An aspartate near the start of a helix marks the binding site on this target, a DUF4240 domain-containing protein from Actinomycetes. The loop leading into that helix offers hydroxyl groups and nonpolar side chains, while the rest of the site is rich in aromatic and acidic residues.

The target sequence is: MEKAGESVEERFAHRQLTRKEQALMNDHEFWALVSLARRDPPATDQAAFAPLEEELARRGEAEIKEFEDILAQRLYDLDRSELAAVPSAATGLPLSSDSLLYYRAAVVLAGEQAYRSVLEDPEKFGSSTGTGGPEAEFLLYVAQHAYENSTGKEWEHVSPVDYETGSNPAGWS

The starting design, a three-helix minibinder of 67 residues, is: NRLIEIADELLGFVFDAIDELIALIIVAREGGGAESAQRLRSTPKFREEHYPSHEAIRQRVRELLAQ

Backbone model:
């Protein structure tokens, strides 16, 4: 009876799905999505993020949540005292906790090479900060906007990590 | 425009403090404290709701400095 239990094929399919949950959106796909919001020179308004929000909405709820989880992880990996200690290249001043978050978002928005360069060498964080303030804060809103605008439901998704400044124990030793 | 850049970064500390105060007032009505306030101000809805007031202040400061 098909309803009484799982076949071997169903168990393998179930196990493969579990293994692939972390890889549904690969690194190339994530960075390609982020690039939809990138501008040269960097955008100063929310409109630059509309193409990314629209594409995520087209892909659906699972992809929206996956994008948010990957974004949160990338920001979490940059949540380190070494970055917080780097003075702004423009001013020589330290950054507030929220500004640190928004400039970490700017590093992600700048793309994979910029992201990995800062991750490997925190001193480059200062050269990645823009002049005129934290312009990448809207990247944090993209998944919620895409979800709520396309489904009409309230965004309640919680990522595996908290990307707020100071939340990564390994980064603050 | 070094003065503008300095002002923008100092305003970051001001905005962090203002947002924390607002969040504390909101959660205190329901018996919440600093942990609840941090969770509230860490939501995209809260950040987006307060962005226009931050931007208005930045624009005014930039106008005064651009003379």
């Amino acid at each position: 009876m098909e309803k009484a239990g799982e076949s071997v094929e169903e168990r393998f399919a179930h196990r493969q799905l579990t293994r692939k949950e972390q890889a549904l959106m690969n690194d190339h796909e994530f960075w390609a999505l982020v690039s939809l919001a990138r501008r040269d020179p960097p955008a100063t308004d929310q409109a630059a993020f509309a193409p990314l929000e629209e594409e995520l909405a087209r892909r659906g709820e699972a992809e929206i949540k996956e994008f948010e989880d990957i974004l949160a992880q990338r920001l979490y990996d940059l949540d380190r005292s070494e970055l917080a200690a780097v003075p702004s290249a423009a001013t020589g001043l330290p950054l507030s906790s929220d500004s640190l978050l928004y400039y970490r978002a700017a590093v992600v928005l700048a793309g994979e090479q910029a992201y990995r360069s800062v991750l490997e060498d925190p001193e480059k964080f200062g050269s990645s900060t823009g002049t005129g303030g934290p312009e990448a804060e809207f990247l944090l809103y993209v998944a919620q906007h895409a979800y709520e605008n396309s489904t009409g439901k309230e965004w309640e998704h919680v990522s595996p990590v908290d990307y707020e400044t100071g939340s990564n124990p390994a980064g603050w030793s | 425009n070094r003065l503008i850049e300095i002002a923008d970064e100092l305003l970051g500390f001001v905005f962090d403090a203002i947002d924390e105060l607002i969040a504390l007032i909101i959660v205190a009505r329901e018996g919440g404290g600093a942990e609840s306030a941090q969770r509230l101000r860490s939501t995209p809805k809260f950040r987006e709701e307060h962005y226009p007031s931050h931007e208005a202040i930045r624009q005014r400061v930039r106008e005064l400095l651009a003379q």

That aspartate is target Asp98, and it forms salt bridges with binder Arg41 and Arg47. The binder's first helix follows the target loop from Ser88 to Ser96, and its third helix lies against the target helix bearing Glu137, Tyr141 and His145. All structures and binding effects here come from computation, not measurement. Each mutant is made from and compared with the baseline, the best design so far.

The first mutant changes binder Phe13 to Asp, and is expected to reduce affinity sharply. Phe13, in the first helix, rests against target Pro94, Leu95 and Ser96, whereas the mutant has no reliable bound structure. Aspartate probably fails because it takes away a broad nonpolar surface and puts a charge where water has limited access. Phe13 stays.

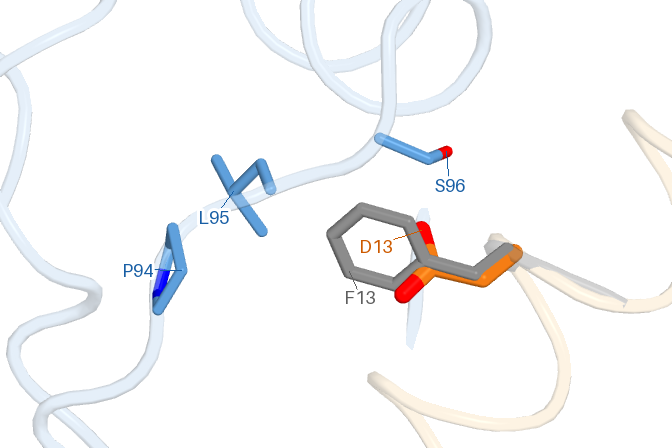
Binder Phe13 to Asp, overlaid on the baseline pose, with the old side chain in gray, the new one in orange, and target Pro94, Leu95 and Ser96 in blue. The close-ups each come from a single predicted structure, whose polar contacts are dashed; a bond that most other predictions lack is treated as absent in the text.

Next, binder Glu9 to Asp is paired with Arg47 to Ile, and a large loss of affinity is predicted. In the baseline, Glu9 hydrogen-bonds to target Ser88 and touches Thr91. Arg47, in the third helix, forms salt bridges with target Asp98 and Glu164, hydrogen-bonds to Tyr102 and lies against Tyr141. The mutant cannot be placed with confidence. Isoleucine can make none of arginine's polar side-chain contacts, so it is the likelier cause, although this pair does not separate the mutations.

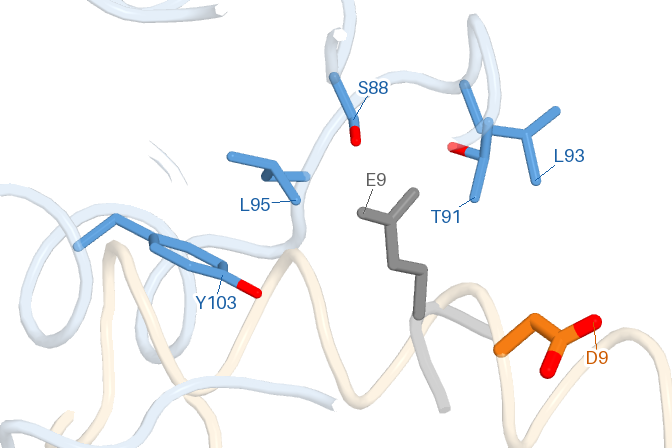
Binder Glu9 to Asp, overlaid on the baseline pose beside target Ser88, Thr91 and Tyr103.

Mutating binder Lys45 to His is expected to reduce affinity greatly. This third-helix lysine only grazes target Gln144 and Glu148, yet with histidine no convincing complex emerges. A shorter, mostly neutral side chain may lose some attraction to Glu148, but such light contacts do not explain the size of the effect.

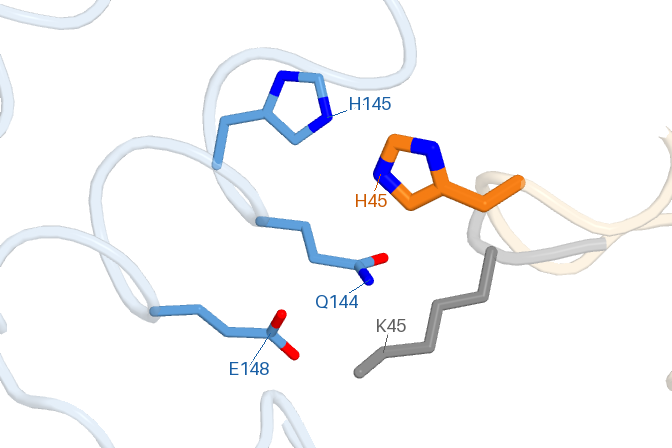
Binder Lys45 to His, overlaid on the baseline pose near target Gln144, His145 and Glu148.

With binder Lys45 to Glu and Glu48 to Lys together, predicted affinity falls steeply. Glu48 hydrogen-bonds to target Gln46 and His145 and sits against Tyr141, while the mutant's binding mode is uncertain. The swap preserves net charge, which suggests that placement matters: it brings an acid near target Glu148 and replaces a hydrogen-bond acceptor with a donor. Either mutation could be responsible.

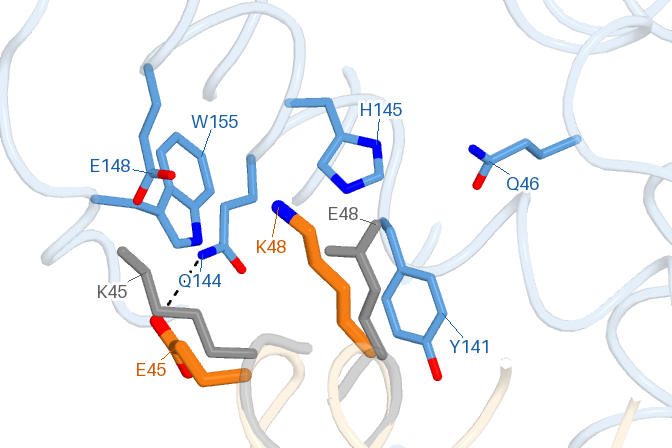
Binder Lys45 to Glu and Glu48 to Lys, with target Gln46, Tyr141, His145 and Glu148.

Binder Gly12 to Gln, in the first helix, is expected to enhance affinity. Glycine offers only a backbone hydrogen bond to target Ser96, whereas glutamine reaches across to lie against Asp98 and Ser99. Its neighbours adjust too. Binder Ile6 trades target Leu93 for Ala90, binder Glu9 moves its hydrogen bond from target Ser88 to Tyr103, and binder Phe13 loses touch with target Pro94. Glutamine plausibly fills space along a polar surface, and it also favors a helix more than glycine does. Gln12 joins the baseline.

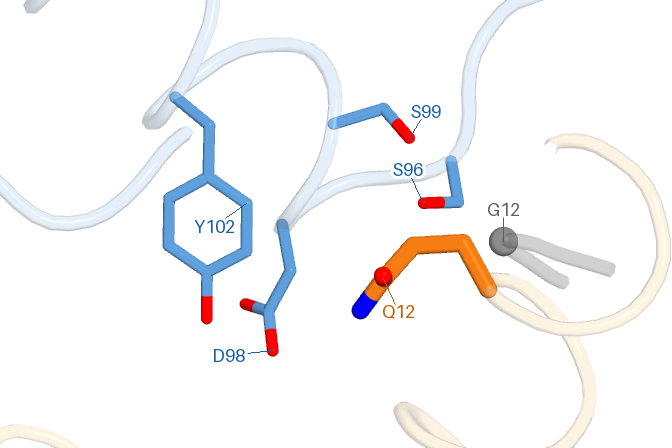
Binder Gly12 to Gln, with target Ser96, Asp98, Ser99 and Tyr102.

A large drop in affinity is expected from binder Arg47 to Lys. Lysine keeps the salt bridges to target Asp98 and Glu164 and the contact with Tyr141, but loses the hydrogen bond to Tyr102. New contacts from binder Glu9 to target Ser99 and from binder Gln12 to target Tyr102 do not compensate. Positive charge alone seems insufficient here. Arginine's flat guanidinium group can serve several partners at once, which neither lysine nor the earlier isoleucine fully reproduces.

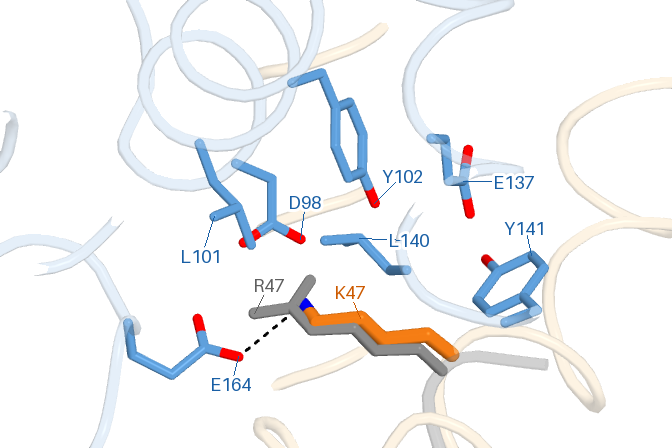
Binder Arg47 to Lys, among target Asp98, Tyr102, Tyr141 and Glu164.

On its own, binder Glu9 to Asp is expected to enhance affinity. Glutamate touches target Thr91 and hydrogen-bonds to Tyr103; aspartate bonds to both Ser88 and Tyr103 and nestles against the tyrosine. Binder Gln12 also gains contact with target Tyr102, and binder Phe13 regains target Pro94. The shorter acid may let the helix settle more comfortably along the loop. Asp9 enters the baseline, and suspicion for the earlier paired loss falls more heavily on Arg47 to Ile.

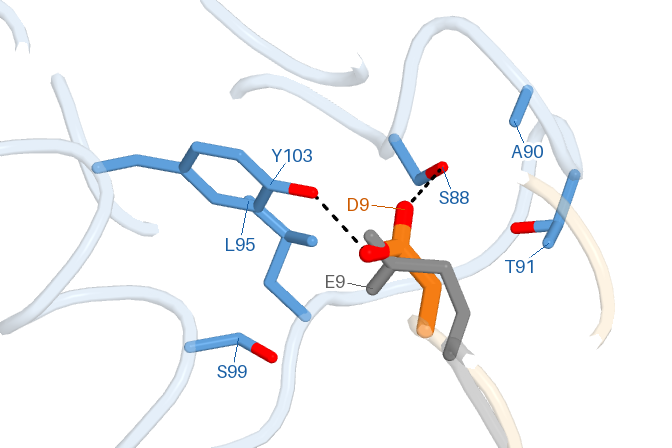
Binder Glu9 to Asp, with target Ser88, Thr91, Ser99 and Tyr103.

Combining binder Asp9 to Glu with Leu40 to Ala is expected to reduce affinity substantially. Glu9 touches target Thr91 but gives up the hydrogen bonds to Ser88 and Tyr103, and binder Phe13 again parts from target Pro94. Position 40, in the second helix, has no lasting target contact with either side chain. Undoing the previous gain probably accounts for some of the loss, and trimming the leucine may loosen the binder's own packing.

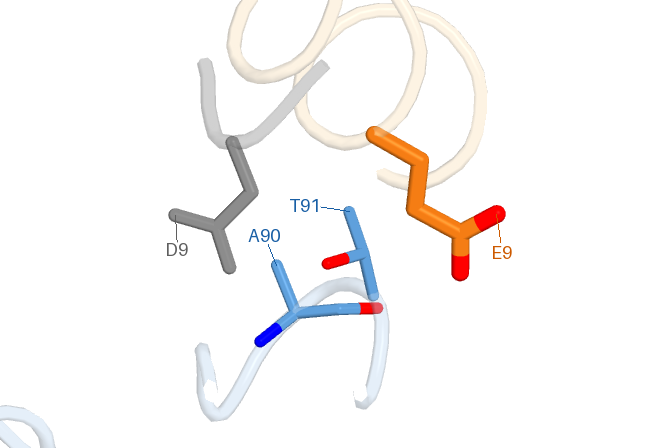
Binder Asp9 to Glu near target Ala90 and Thr91, with the baseline overlaid on the mutant's pose.

When binder Ile6 is changed to Thr, predicted affinity is far lower. Ile6 covers target Ala90 and Thr91 from early in the first helix, and the mutant yields no dependable pose. Threonine is smaller and more polar, so it presumably covers this part of the loop less well.

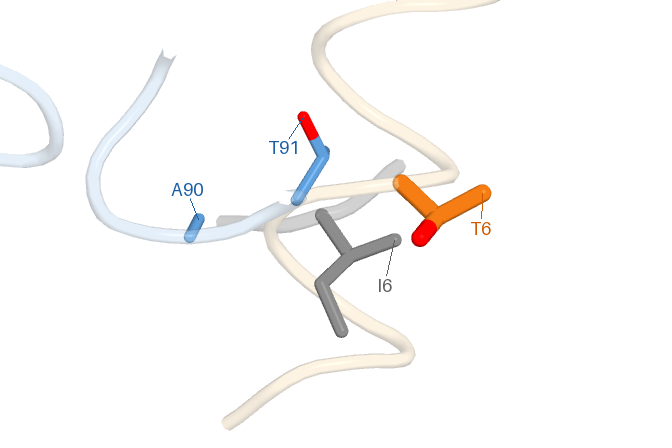
Binder Ile6 to Thr, overlaid on the baseline pose beside target Ala90 and Thr91.

The mutant carrying binder Gln12 to Asn and Gln67 to Ala is expected to bind much more weakly. Gln12 lies against target Asp98, Ser99 and Tyr102, while Gln67, at the chain's end, makes no persistent target contact. The mutant's position on the target is unresolved. Asparagine has less reach than glutamine and suits helices less well, making it the more plausible cause, though it is not tested alone.

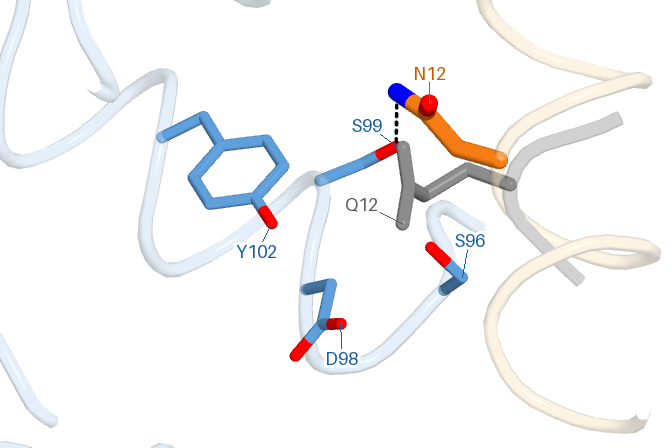
Binder Gln12 to Asn, with target Ser96, Asp98, Ser99 and Tyr102.

Binder Leu10 to Arg is expected to reduce affinity severely. In this baseline the first-helix leucine leans on target Thr91, and with arginine no trustworthy complex is found. A long, charged side chain probably fits poorly against a stretch of loop that offers no acidic partner.

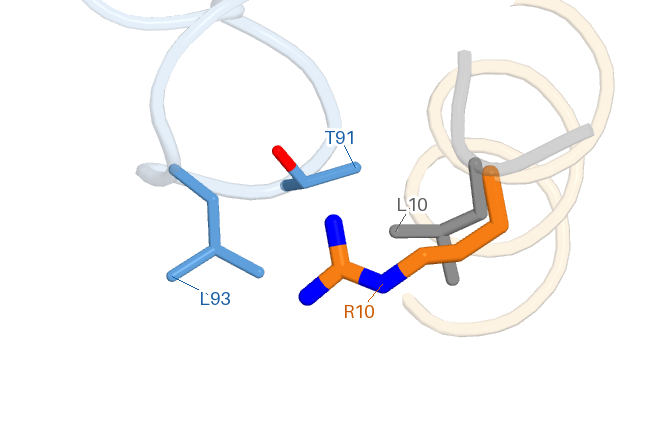
Binder Leu10 to Arg, overlaid on the baseline pose near target Thr91 and Leu93.

For binder Lys45 to Gln, the prediction is a major loss of affinity. Lys45 now hydrogen-bonds to target Gln144 through backbone, a contact that glutamine could in principle keep, yet the mutant has no well-defined pose. That bond therefore does not explain the result. Histidine, glutamate and glutamine all lack lysine's full positive charge, which hints that the charge is useful near this acidic target.

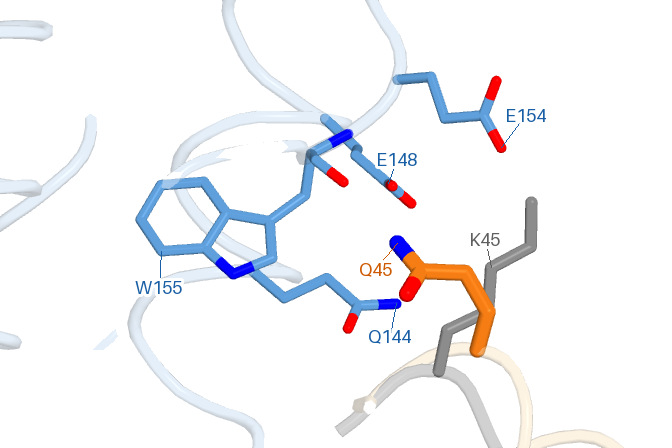
Binder Lys45 to Gln, overlaid on the baseline pose near target Gln144, Glu148, Glu154 and Trp155.

Binder Pro44 to Gln and Arg58 to Leu, both in the third helix, are together expected to reduce affinity greatly. Pro44 brushes a target patch that includes Leu140, Tyr141 and Trp155, and Arg58 only just reaches target Glu137. No reliable contacts can be assigned to the mutant. Proline may help define the start of the helix, and arginine may supply attraction at a distance, but these faint contacts leave the cause open.

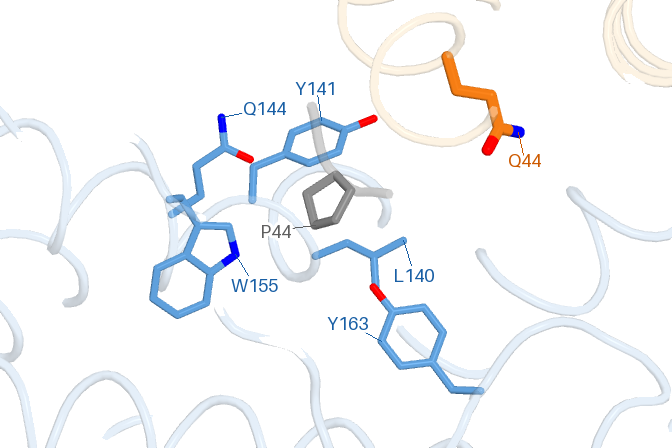
Binder Pro44 to Gln, overlaid on the baseline pose among target Leu140, Tyr141, Gln144, Trp155 and Tyr163.

Another mutant combines binder Asp9 to Glu, Phe46 to Tyr and Tyr51 to Arg, and is expected to enhance affinity. In the third helix, Arg51 keeps tyrosine's contacts with target Glu137 and Phe138 and adds a salt bridge to Glu137. Position 46 has no sustained target contact before or after. Glu9 keeps the hydrogen bond to target Ser88 and exchanges Tyr103 for Thr91. Elsewhere, binder Arg2 bonds to the backbone of target Thr91 and binder Leu10 shifts from target Thr91 to Leu93, while binder Ile6 and Gln12 lose target Ala90 and Tyr102, respectively.

The new salt bridge is an appealing explanation, since arginine can pack with its stem while pairing its tip with an acid, but no mutant isolates it. All three mutations pass into the baseline.

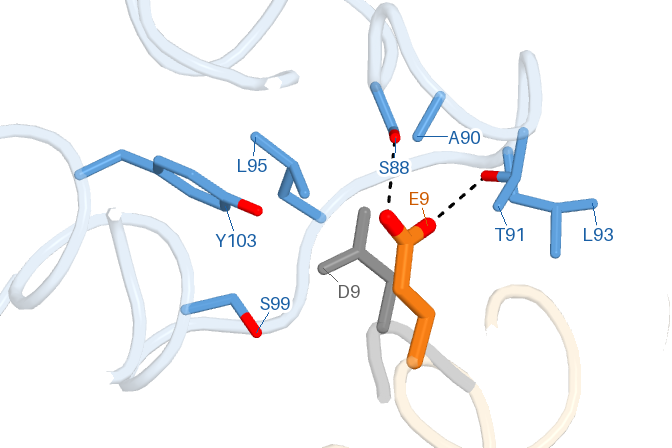
Binder Asp9 to Glu, with target Ser88, Thr91, Leu93 and Tyr103.

Higher affinity is expected when binder Glu9 to Asp accompanies His50 to Gln. Asp9 keeps the hydrogen bonds to target Ser88 and Thr91, though it no longer packs against the threonine. Neither residue at position 50, in the third helix, steadily touches the target. Binder Glu5 gains contact with target Ala90, and binder Lys45 loses a salt bridge it had formed with target Glu148, so that particular pairing appears dispensable. The gain agrees with the earlier preference for aspartate at position 9, although Gln50 may contribute. Both mutations are kept.

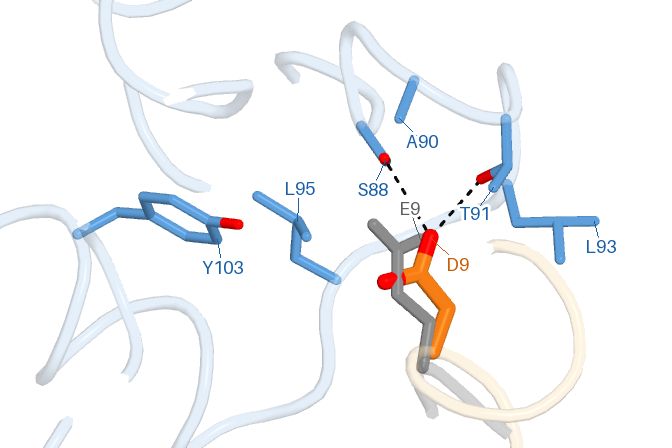
Binder Glu9 to Asp, with target Ser88, Ala90, Thr91 and Tyr103.

Changing binder Arg2 to His, Asp19 to Leu and Arg41 to Met is expected to reduce affinity drastically. Arg2 hydrogen-bonds to the backbone of target Ala90 and Thr91. Asp19 sits near the like charge of target Asp98, with which Arg41, in the second helix, forms a salt bridge. The mutant finds no credible binding mode. Removing Asp19 might ease repulsion, but any benefit seems outweighed by losing both arginines; the individual effects remain unknown. The baseline stands.

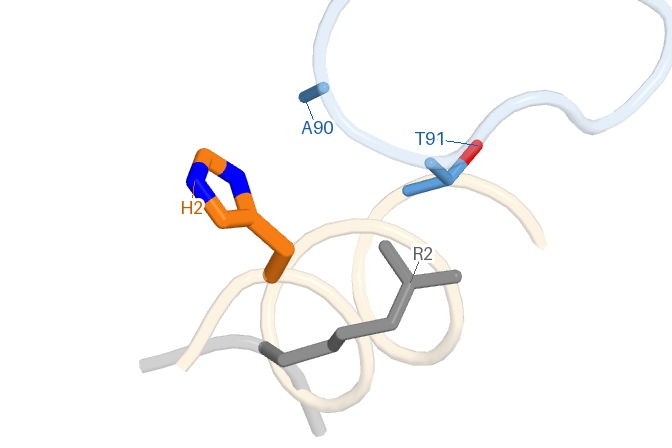
Binder Arg2 to His, overlaid on the baseline pose beside target Ala90 and Thr91.

The best design overall carries Glu9 to Asp, Gly12 to Gln, Phe46 to Tyr, His50 to Gln and Tyr51 to Arg. Its interface is modelled with confidence, and its predicted affinity is far higher than that of the starting design.

Its sequence is: NRLIEIADDLLQFVFDAIDELIALIIVAREGGGAESAQRLRSTPKYREEQRPSHEAIRQRVRELLAQ

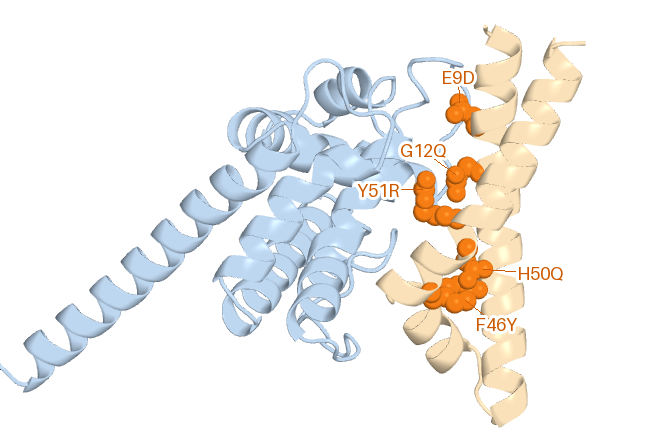
The whole final complex, with the target in pale blue, the binder in pale orange and the side chains that differ from the start as orange spheres.

Along the target loop, the predictions favor a binder helix that mixes nonpolar packing with well-placed hydrogen bonds. Binder Ile6, Leu10 and Phe13 cover target Thr91 and the stretch from Leu93 to Ser96. An acid at binder position 9, preferably aspartate, meets the loop's hydroxyl groups, and glutamine at position 12 reaches target Asp98 and Ser99. Binder Arg2 and Asp16 bond to the target backbone, although neither is tested alone.

On the acidic and aromatic side, the predictions favor arginine. The evidence is clearest at binder position 47, which links target Asp98, Tyr102, Tyr141 and Glu164. It is less direct at positions 41 and 51, which pair with target Asp98 and Glu137, respectively. Binder Lys45 is worth keeping despite its modest contacts, as probably are Pro44 and Glu48 against target Tyr141. The changes to avoid are putting polar or charged residues at the nonpolar loop contacts, shortening position 12, removing or relocating the interface's positive charges, and assuming that lysine can stand in for Arg47.